The target was the general stress protein FMN-binding split barrel domain-containing protein.

Target sequence: MADDHLTATDAEQEFWKHLKSSNTGMLGIDTPGYHSQPMTAYREEETGTIWFFTRDDTDLARDIAKGGQSGMFTYGSKDQEVWACFHGTLSLHRDQAIIDKHWNPIVAAWYPDGKEDPHLTLIKFDGDDGRVWVSKKGAAGFFFEIAKANLTKTMPNVGGVADVDLG

Starting minibinder sequence: SEETDRFIERVVERTKRELREFFDERPEIRIDPDLNFLMWLNHEVMMAVMERYGIEDDEIILRIAKALKPVLQQLVREQQAQ

Structure prediction before any mutation:
């Protein structure tokens, strides 16, 4: 059995970890004629879901409200160490627990009536299958990790690619 | 406090000027008028502002984010009028 440098479990953990601190991704309906847009993501790792604050009178929210929308979430962390592409399902919610958990002053600026703003809407991305690419360190760090692995007889920490199932 | 108010005013005015200069120098870059995009852009601007000025106080963050919202909206309106 060959040891894989990047397992699906490790790739998924790297995705969730980086999404916590670098939480911009491209979100969109996965149907011809639609385009993804950058949005601020709020992760719910235990359920494999990603949540977004929006307003119900946006084009994206109205299109999702038509029901049953296939979605795509694509991601590149600011440090370019993690890239991901996930297929999933988009739906709209007013989940108070999610609102309370992820509420922050930057989000609050867009809701004059606060958490009870009648236009406040959450987009839920219910992730399914996807792919994660992990690239550890720049060129200098890459060679250092190879040198360290050779000295310690361990695998270098340089990354890889894995198919991941969030659902 | 009056000192806090003046600090917020300076941050907002500097950020507004820098945003205007960025887009004035790069007229090929258009700001998407979509509200989701503006919310995202404001988030990214605020993360940079918080890092630059070492701001951690939620009330100050909220006041700056609220003040920058109309700045972004005005930039969009100006681009659409061109």
């Amino acid at each position: 059995m060959a040891d894989d440098h990047l397992t699906a479990t490790d790739a998924e953990q790297e995705f969730w970890k980086h999404l916590k601190s670098s939480n911009t991704g491209m979100l969109g309906i996965d149907t011809p004629g639609y385009h993804s847009q950058p949005m601020t993501a709020y992760r719910e790792e235990e359920t494999g879901t990603i949540w977004f604050f929006t307003r119900d009178d946006t084009d994206l929210a109205r299109d999702i409200a038509k029901g049953g929308q296939s979605g795509m979430f694509t991601y590149g962390s600011k440090d370019q160490e993690v890239w991901a592409c996930f297929h999933g399902t988009l739906s709209l919610h007013r989940d108070q627990a999610i609102i309370d958990k992820h509420w922050n002053p930057i989000v609050a600026a867009w809701y004059p009536d606060g958490k009870e703003d009648p236009h406040l809407t959450l987009i839920k991305f219910d992730g399914d299958d996807g792919r994660v690419w992990v690239s550890k360190k720049g060129a200098a760090g890459f060679f250092f990790e190879i040198a360290k692995a050779n000295l310690t007889k361990t695998m270098p920490n340089v990354g890889g690619v894995a198919d991941v199932d969030l659902g | 406090s009056e000192e806090t108010d003046r600090f917020i005013e300076r941050v907002v005015e500097r950020t507004k000027r820098e945003l205007r200069e960025f887009f004035d120098e790069r007229p090929e870059i258009r700001i998407d008028p979509d509200l989701n995009f503006l919310m995202w852009l404001n988030h990214e601007v605020m993360m940079a502002v918080m890092e630059r000025y070492g701001i951690e106080d939620d009330e100050i963050i909220l006041r700056i984010a609220k003040a920058l919202k109309p700045v972004l909206q005005q930039l969009v309106r100006e681009q659409q009028a061109q």

All structures and effects on binding described here were computational predictions, not measurements.

The first design made the binder substitutions D34R/L38Y/N42F, which together were expected to hurt binding. In the binder's loop, R34 traded the aspartate's hydrogen bond to target Q37 for a salt bridge and a backbone hydrogen bond with target D59, but came near the like charge of target R62. On helix 2, Y38 leaned on target W110, which leucine had only grazed, and F42 reached beyond W110 to target I106 and A109. Binder L35, however, lost its packing against target R55, T58 and W110, which may have outweighed the gains. The starting design remained the incumbent.

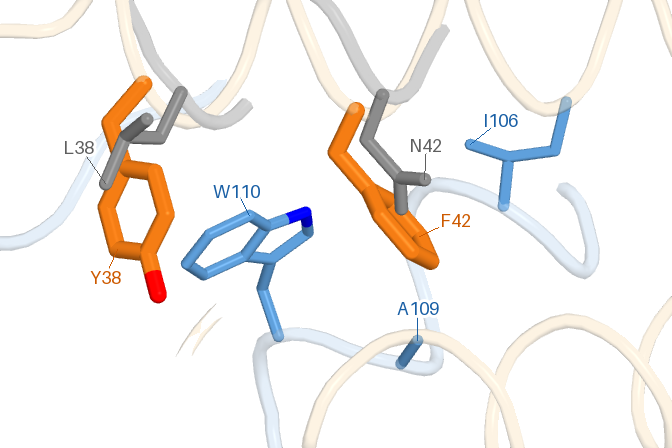
Binder substitutions N42F and L38Y beside target I106, A109 and W110, with old side chains in gray, new ones in orange and target residues in blue. In every panel, a dashed line is a polar contact in that particular model; the text follows the consensus of the predictions, so the two can differ.

H43Q, on helix 2, was expected to leave binding about the same. Glutamine rested against target T40 and I106 just as histidine had, suggesting that a polar side chain of similar reach could stand in for the ring. The incumbent kept H43.

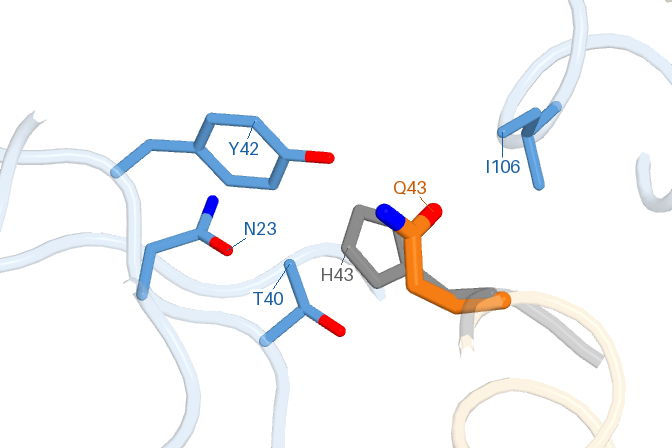
Binder H43Q with target N23, T40, Y42 and I106.

The combination E13A/M47L/K66R was expected to help. Binder position 13, on helix 1, had no stable contact with the target as either residue, and position 47, on helix 2, only brushed target I106 before and after. On helix 3, arginine lay against target A109 as lysine had. These contacts did not explain the gain, and no single substitution could be credited. All three were carried forward in the new incumbent.

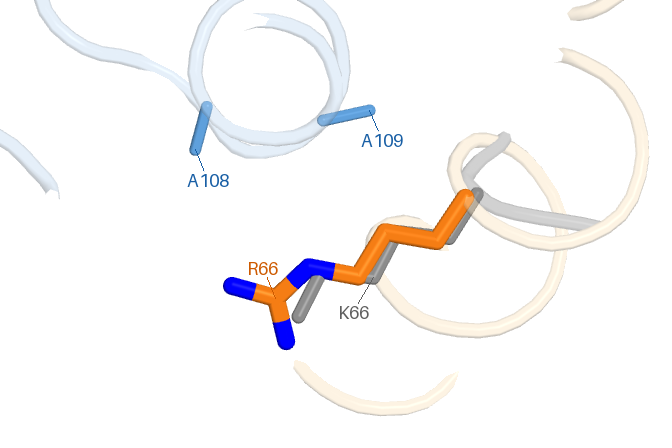
Binder K66R next to target A108 and A109.

W40G, on helix 2, was expected to hurt. The tryptophan had hydrogen-bonded to target T24 and covered target T24, P38 and M39, whereas glycine made only glancing contact with target T40. Binder H43 gained a hydrogen bond to target N23, but binder M39 came away from target T54. Removing the broad indole probably left this patch poorly covered, and glycine may also have loosened the helix. W40 stayed.

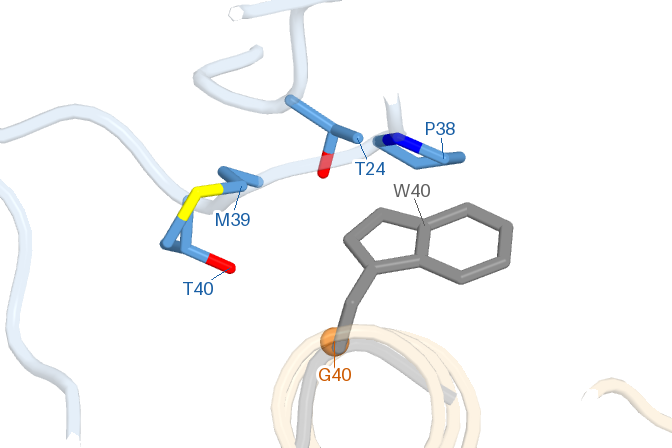
Binder W40G facing target T24, P38, M39 and T40.

The next design paired W40K/N42V and was expected to hurt binding. Lysine reached the same target residues as tryptophan, kept the hydrogen bond to T24, and added both packing and hydrogen bonding with target T40. Valine sat against target W110 as asparagine had, while binder M39 lost contact with target Y111. A flexible, charged chain may have been a poor replacement for a rigid ring despite its extra contacts, although the valine's share could not be separated. Neither substitution was kept.

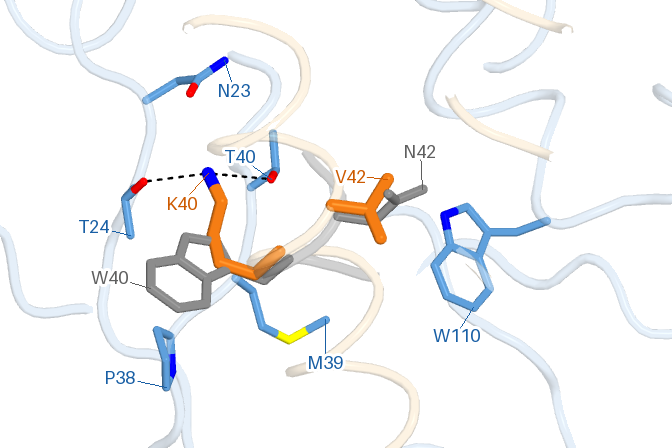
Binder W40K and N42V with target N23, T24, P38, M39, T40 and W110.

On its own, L38F in helix 2 was expected to hurt badly. Leucine lay against target W110 in this incumbent, and so did phenylalanine; the only other difference was added packing of binder K69 on target A109. The contacts offered no clear cause for so large a loss, though the stiff aromatic ring may have fitted less comfortably beside W110. The incumbent stood.

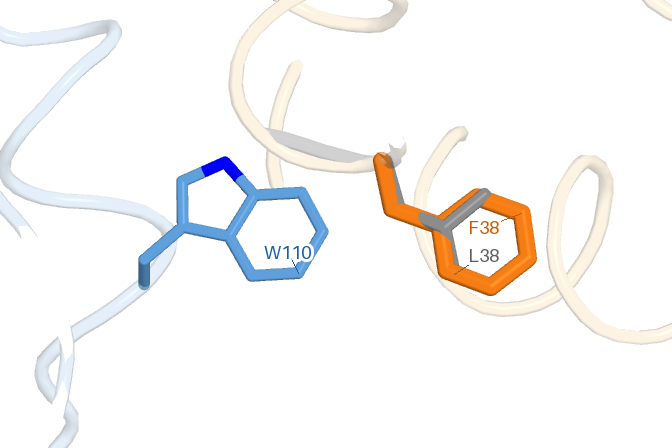
Binder L38F alongside target W110.

N42H/A67G was expected to help. Histidine at binder position 42 kept the asparagine's packing against target W110 and added a hydrogen bond to it. Position 67, on helix 3, made no lasting target contact before or after, and binder L62 slipped off target A109. An imidazole can offer both a flat face and a polar partner to a tryptophan, making H42 the likelier source of the gain, but it was never tested alone. This design became the incumbent.

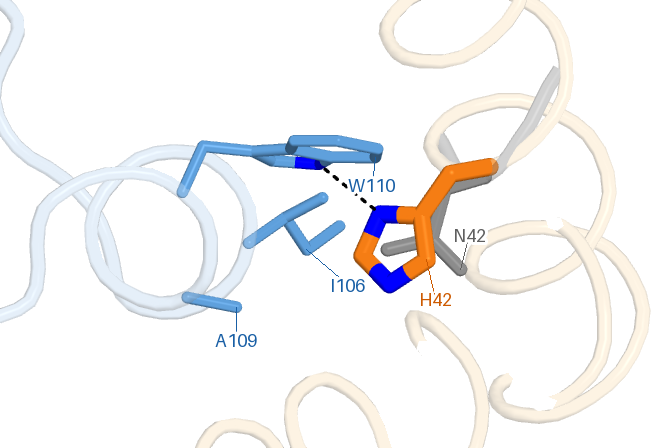
Binder N42H near target I106, A109 and W110.

Further along helix 3, Q73M was expected to help binding. Glutamine had scarcely reached target W110, whereas methionine settled against it. Binder K69 gave up a hydrogen bond to the backbone of target A109, but a pliable, nonpolar side chain against the indole apparently more than compensated. M73 joined the incumbent.

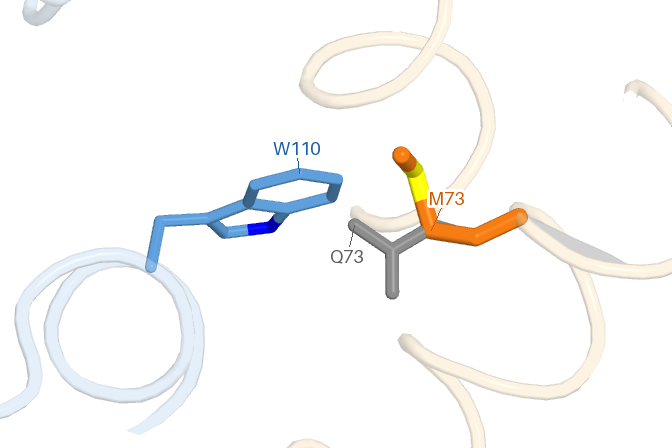
Binder Q73M beside target W110.

Together, H42E/D58E were expected to hurt severely. Binder E42 retained both packing and hydrogen bonding with target W110, and E58, on helix 3, met target P105 as aspartate had. Binder L38 gained contact with W110, while binder L35 lost its hold on target R55 and W110. That loss, or the cost of partly burying a carboxylate by the indole, might account for the result, though neither substitution was isolated. Both were dropped.

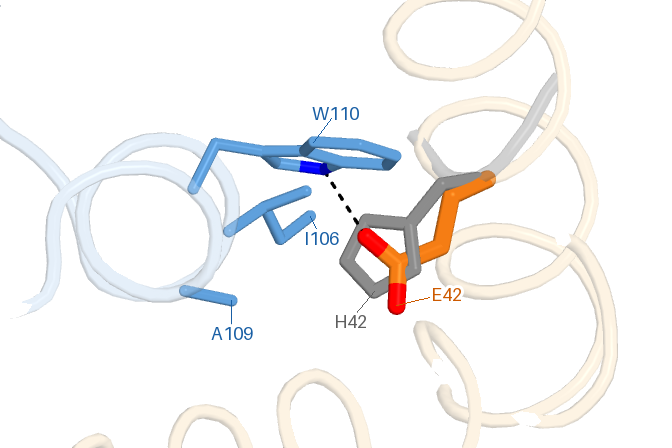
Binder H42E with target I106, A109 and W110.

The helix 2 substitutions L38D/E44Y/M50L were expected to hurt. Binder positions 38 and 50 remained at the fringes of target W110 and I106, respectively, and tyrosine lost the glutamate's faint contact with target T24. Binder H43 gained a hydrogen bond to target T40, while binder N36 stopped packing against target T58. Aspartate is a poor helix former and brought charge near a nonpolar surface, but these small contact shifts identified no culprit. The incumbent was unchanged.

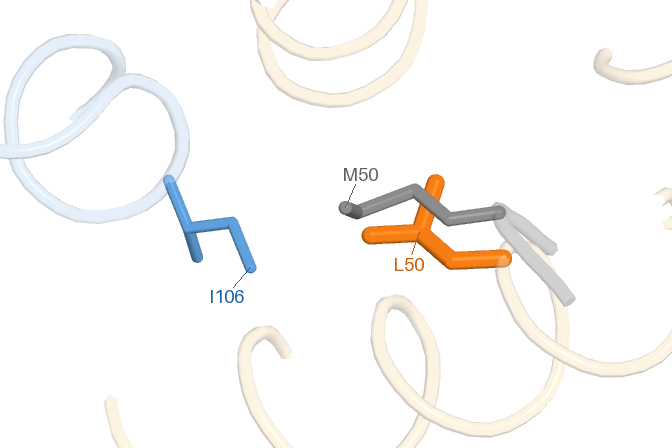
Binder M50L near target I106.

With E9A/F37Y/P70A, binding was expected to stay much as it was. Binder positions 9, on helix 1, and 70, on helix 3, had no consistent target contact in either form. On helix 2, tyrosine lay on target P38 as phenylalanine had, so the ring-on-proline contact survived and the hydroxyl seemed to add little. The substitutions were not carried forward.

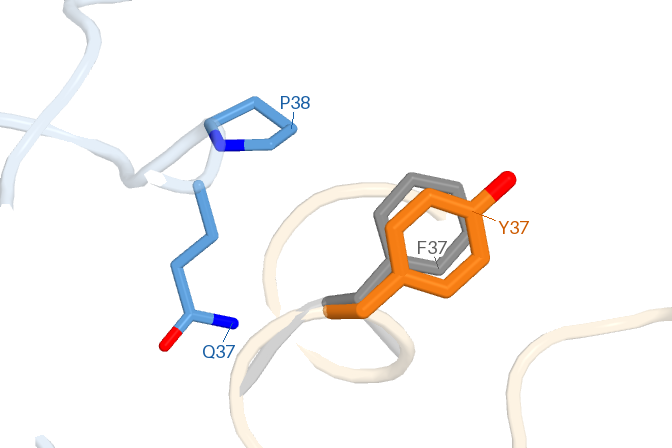
Binder F37Y beside target Q37 and P38.

A design carrying E44Q/D58H was expected to hurt binding. Binder Q44 formed a hydrogen bond to target T24, which glutamate had only skimmed, and binder H58 preserved the packing on target P105. Nothing in these contacts explained the decline. Both designs that had replaced binder D58 fared worse, hinting that aspartate suited the position, but each carried another substitution. The incumbent retained E44 and D58.

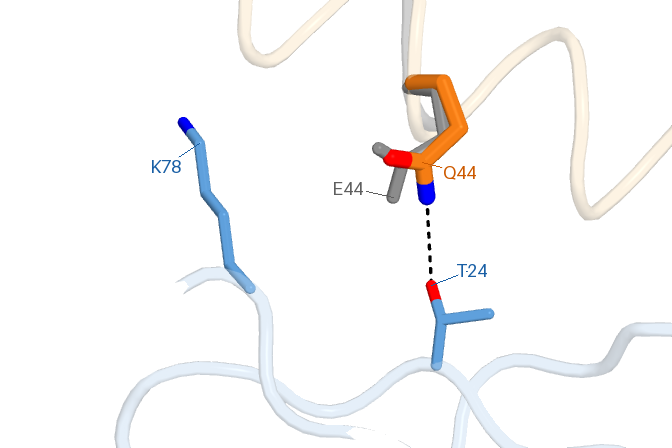
Binder E44Q with target T24 and K78.

L38F/W40R was expected to hurt greatly. Binder F38 pressed on target W110, where leucine had made only marginal contact in this incumbent. R40 still spanned target T24, P38 and M39 but lacked the tryptophan's hydrogen bond to T24, and binder K69 regained its bond to the backbone of target A109. Because L38F alone had been very costly, it may have caused much of this loss, leaving the arginine's part uncertain. The design was set aside.

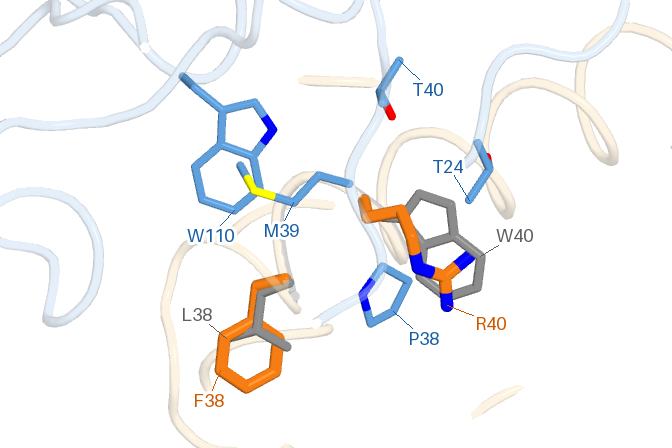
Binder W40R and L38F with target T24, P38, M39, T40 and W110.

Combining D34E/N36P/L38F was expected to hurt by a wide margin. In the binder's loop, E34 lost the hydrogen bond to target Q37 and stayed near the like charge of target D59. Proline at binder position 36 touched target Q37, M39 and T58 but could not reproduce the asparagine's hydrogen bond to target T54. Binder F38 moved onto target W110 and M73 came off it, while binder L62 and K69 regained contacts with target A109. The lost hydrogen bonds plausibly mattered, but the presence of L38F obscured their cost. The incumbent held.

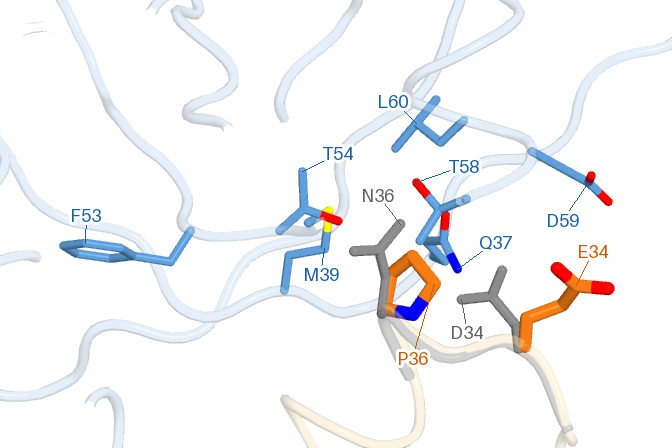
Binder N36P and D34E among target Q37, M39, F53, T54, T58, D59 and L60.

The single substitution R66W, on helix 3, was expected to hurt heavily. Tryptophan met target A109 as arginine had, and binder K69 picked up a hydrogen bond to that residue's backbone, so the contacts left the loss unexplained. Since lysine and arginine had both been accommodated, the position may have favored a flexible, positively charged chain over a bulky ring. R66 was retained.

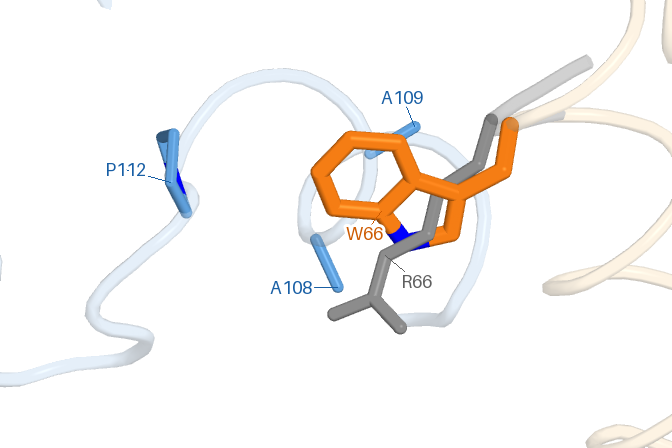
Binder R66W next to target A108, A109 and P112.

A65E, also on helix 3, was expected to hurt sharply. The alanine had lightly touched target P105, I106 and A109; with glutamate, the binder could not be placed reliably on the target, so no new contacts could be read. A larger, charged side chain probably found neither room nor a polar partner against this nonpolar stretch. The incumbent kept A65.

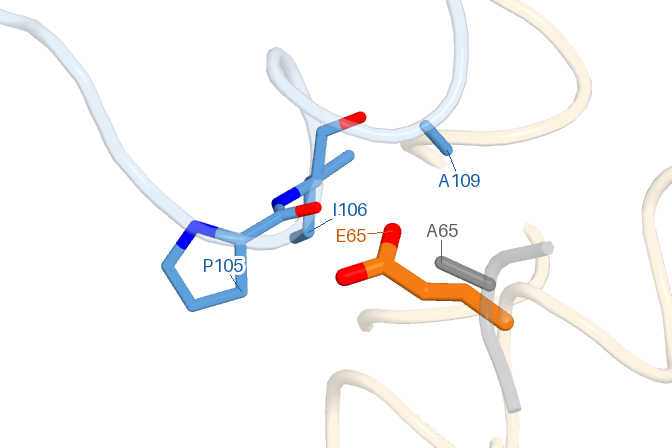
Binder A65E with target P105, I106 and A109.

The best design overall was the incumbent established by Q73M. It carried E13A/N42H/M47L/K66R/A67G/Q73M, and its predicted interface was confident and far better than that of the start.

Final minibinder sequence: SEETDRFIERVVARTKRELREFFDERPEIRIDPDLNFLMWLHHEVMLAVMERYGIEDDEIILRIARGLKPVLMQLVREQQAQ

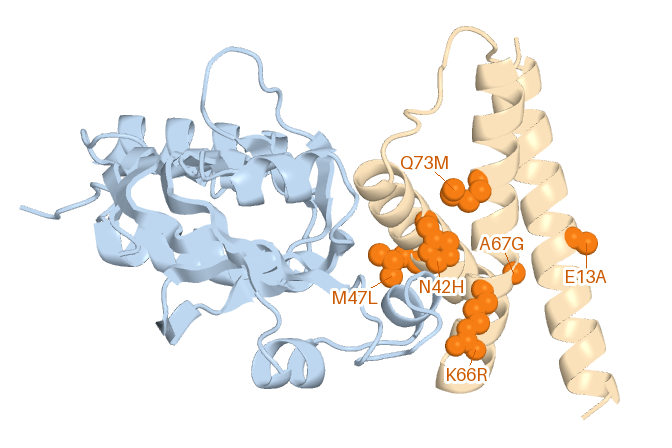
The whole final complex, with the target in pale blue, the binder in pale orange and the side chains that differ from the start as orange spheres.

The predictions favored a binder that surrounded target W110 with well-fitted side chains. Binder L35, M39, H42, K69 and M73 all lay against it, with L35 also reaching target R55 and T58, and M39 reaching target F53, T54 and Y111. Methionine at binder position 73 was the only gain shown in isolation; histidine at 42 and arginine at 66 arrived with other substitutions. On the target's strands, the favored arrangement had binder W40 across T24, P38 and M39, an aromatic ring at binder position 37 on P38, and short polar side chains, binder D34 and N36, hydrogen-bonding to target Q37 and T54. Histidine or glutamine served at binder position 43, while binder M46, D58, I61, L62 and R66 lined the target helix from P105 to A109.

The clearest things to avoid in the binder, each computed as a single substitution, were phenylalanine in place of L38, glycine in place of W40, glutamate in place of the small A65, and tryptophan in place of R66. Charged residues at 40 or 42, proline at 36 and replacements for D34 or D58 were disfavored only in combinations, so those warnings were less certain. Added contacts alone were a poor guide, since several designs gained packing or hydrogen bonds and were still predicted to bind less well.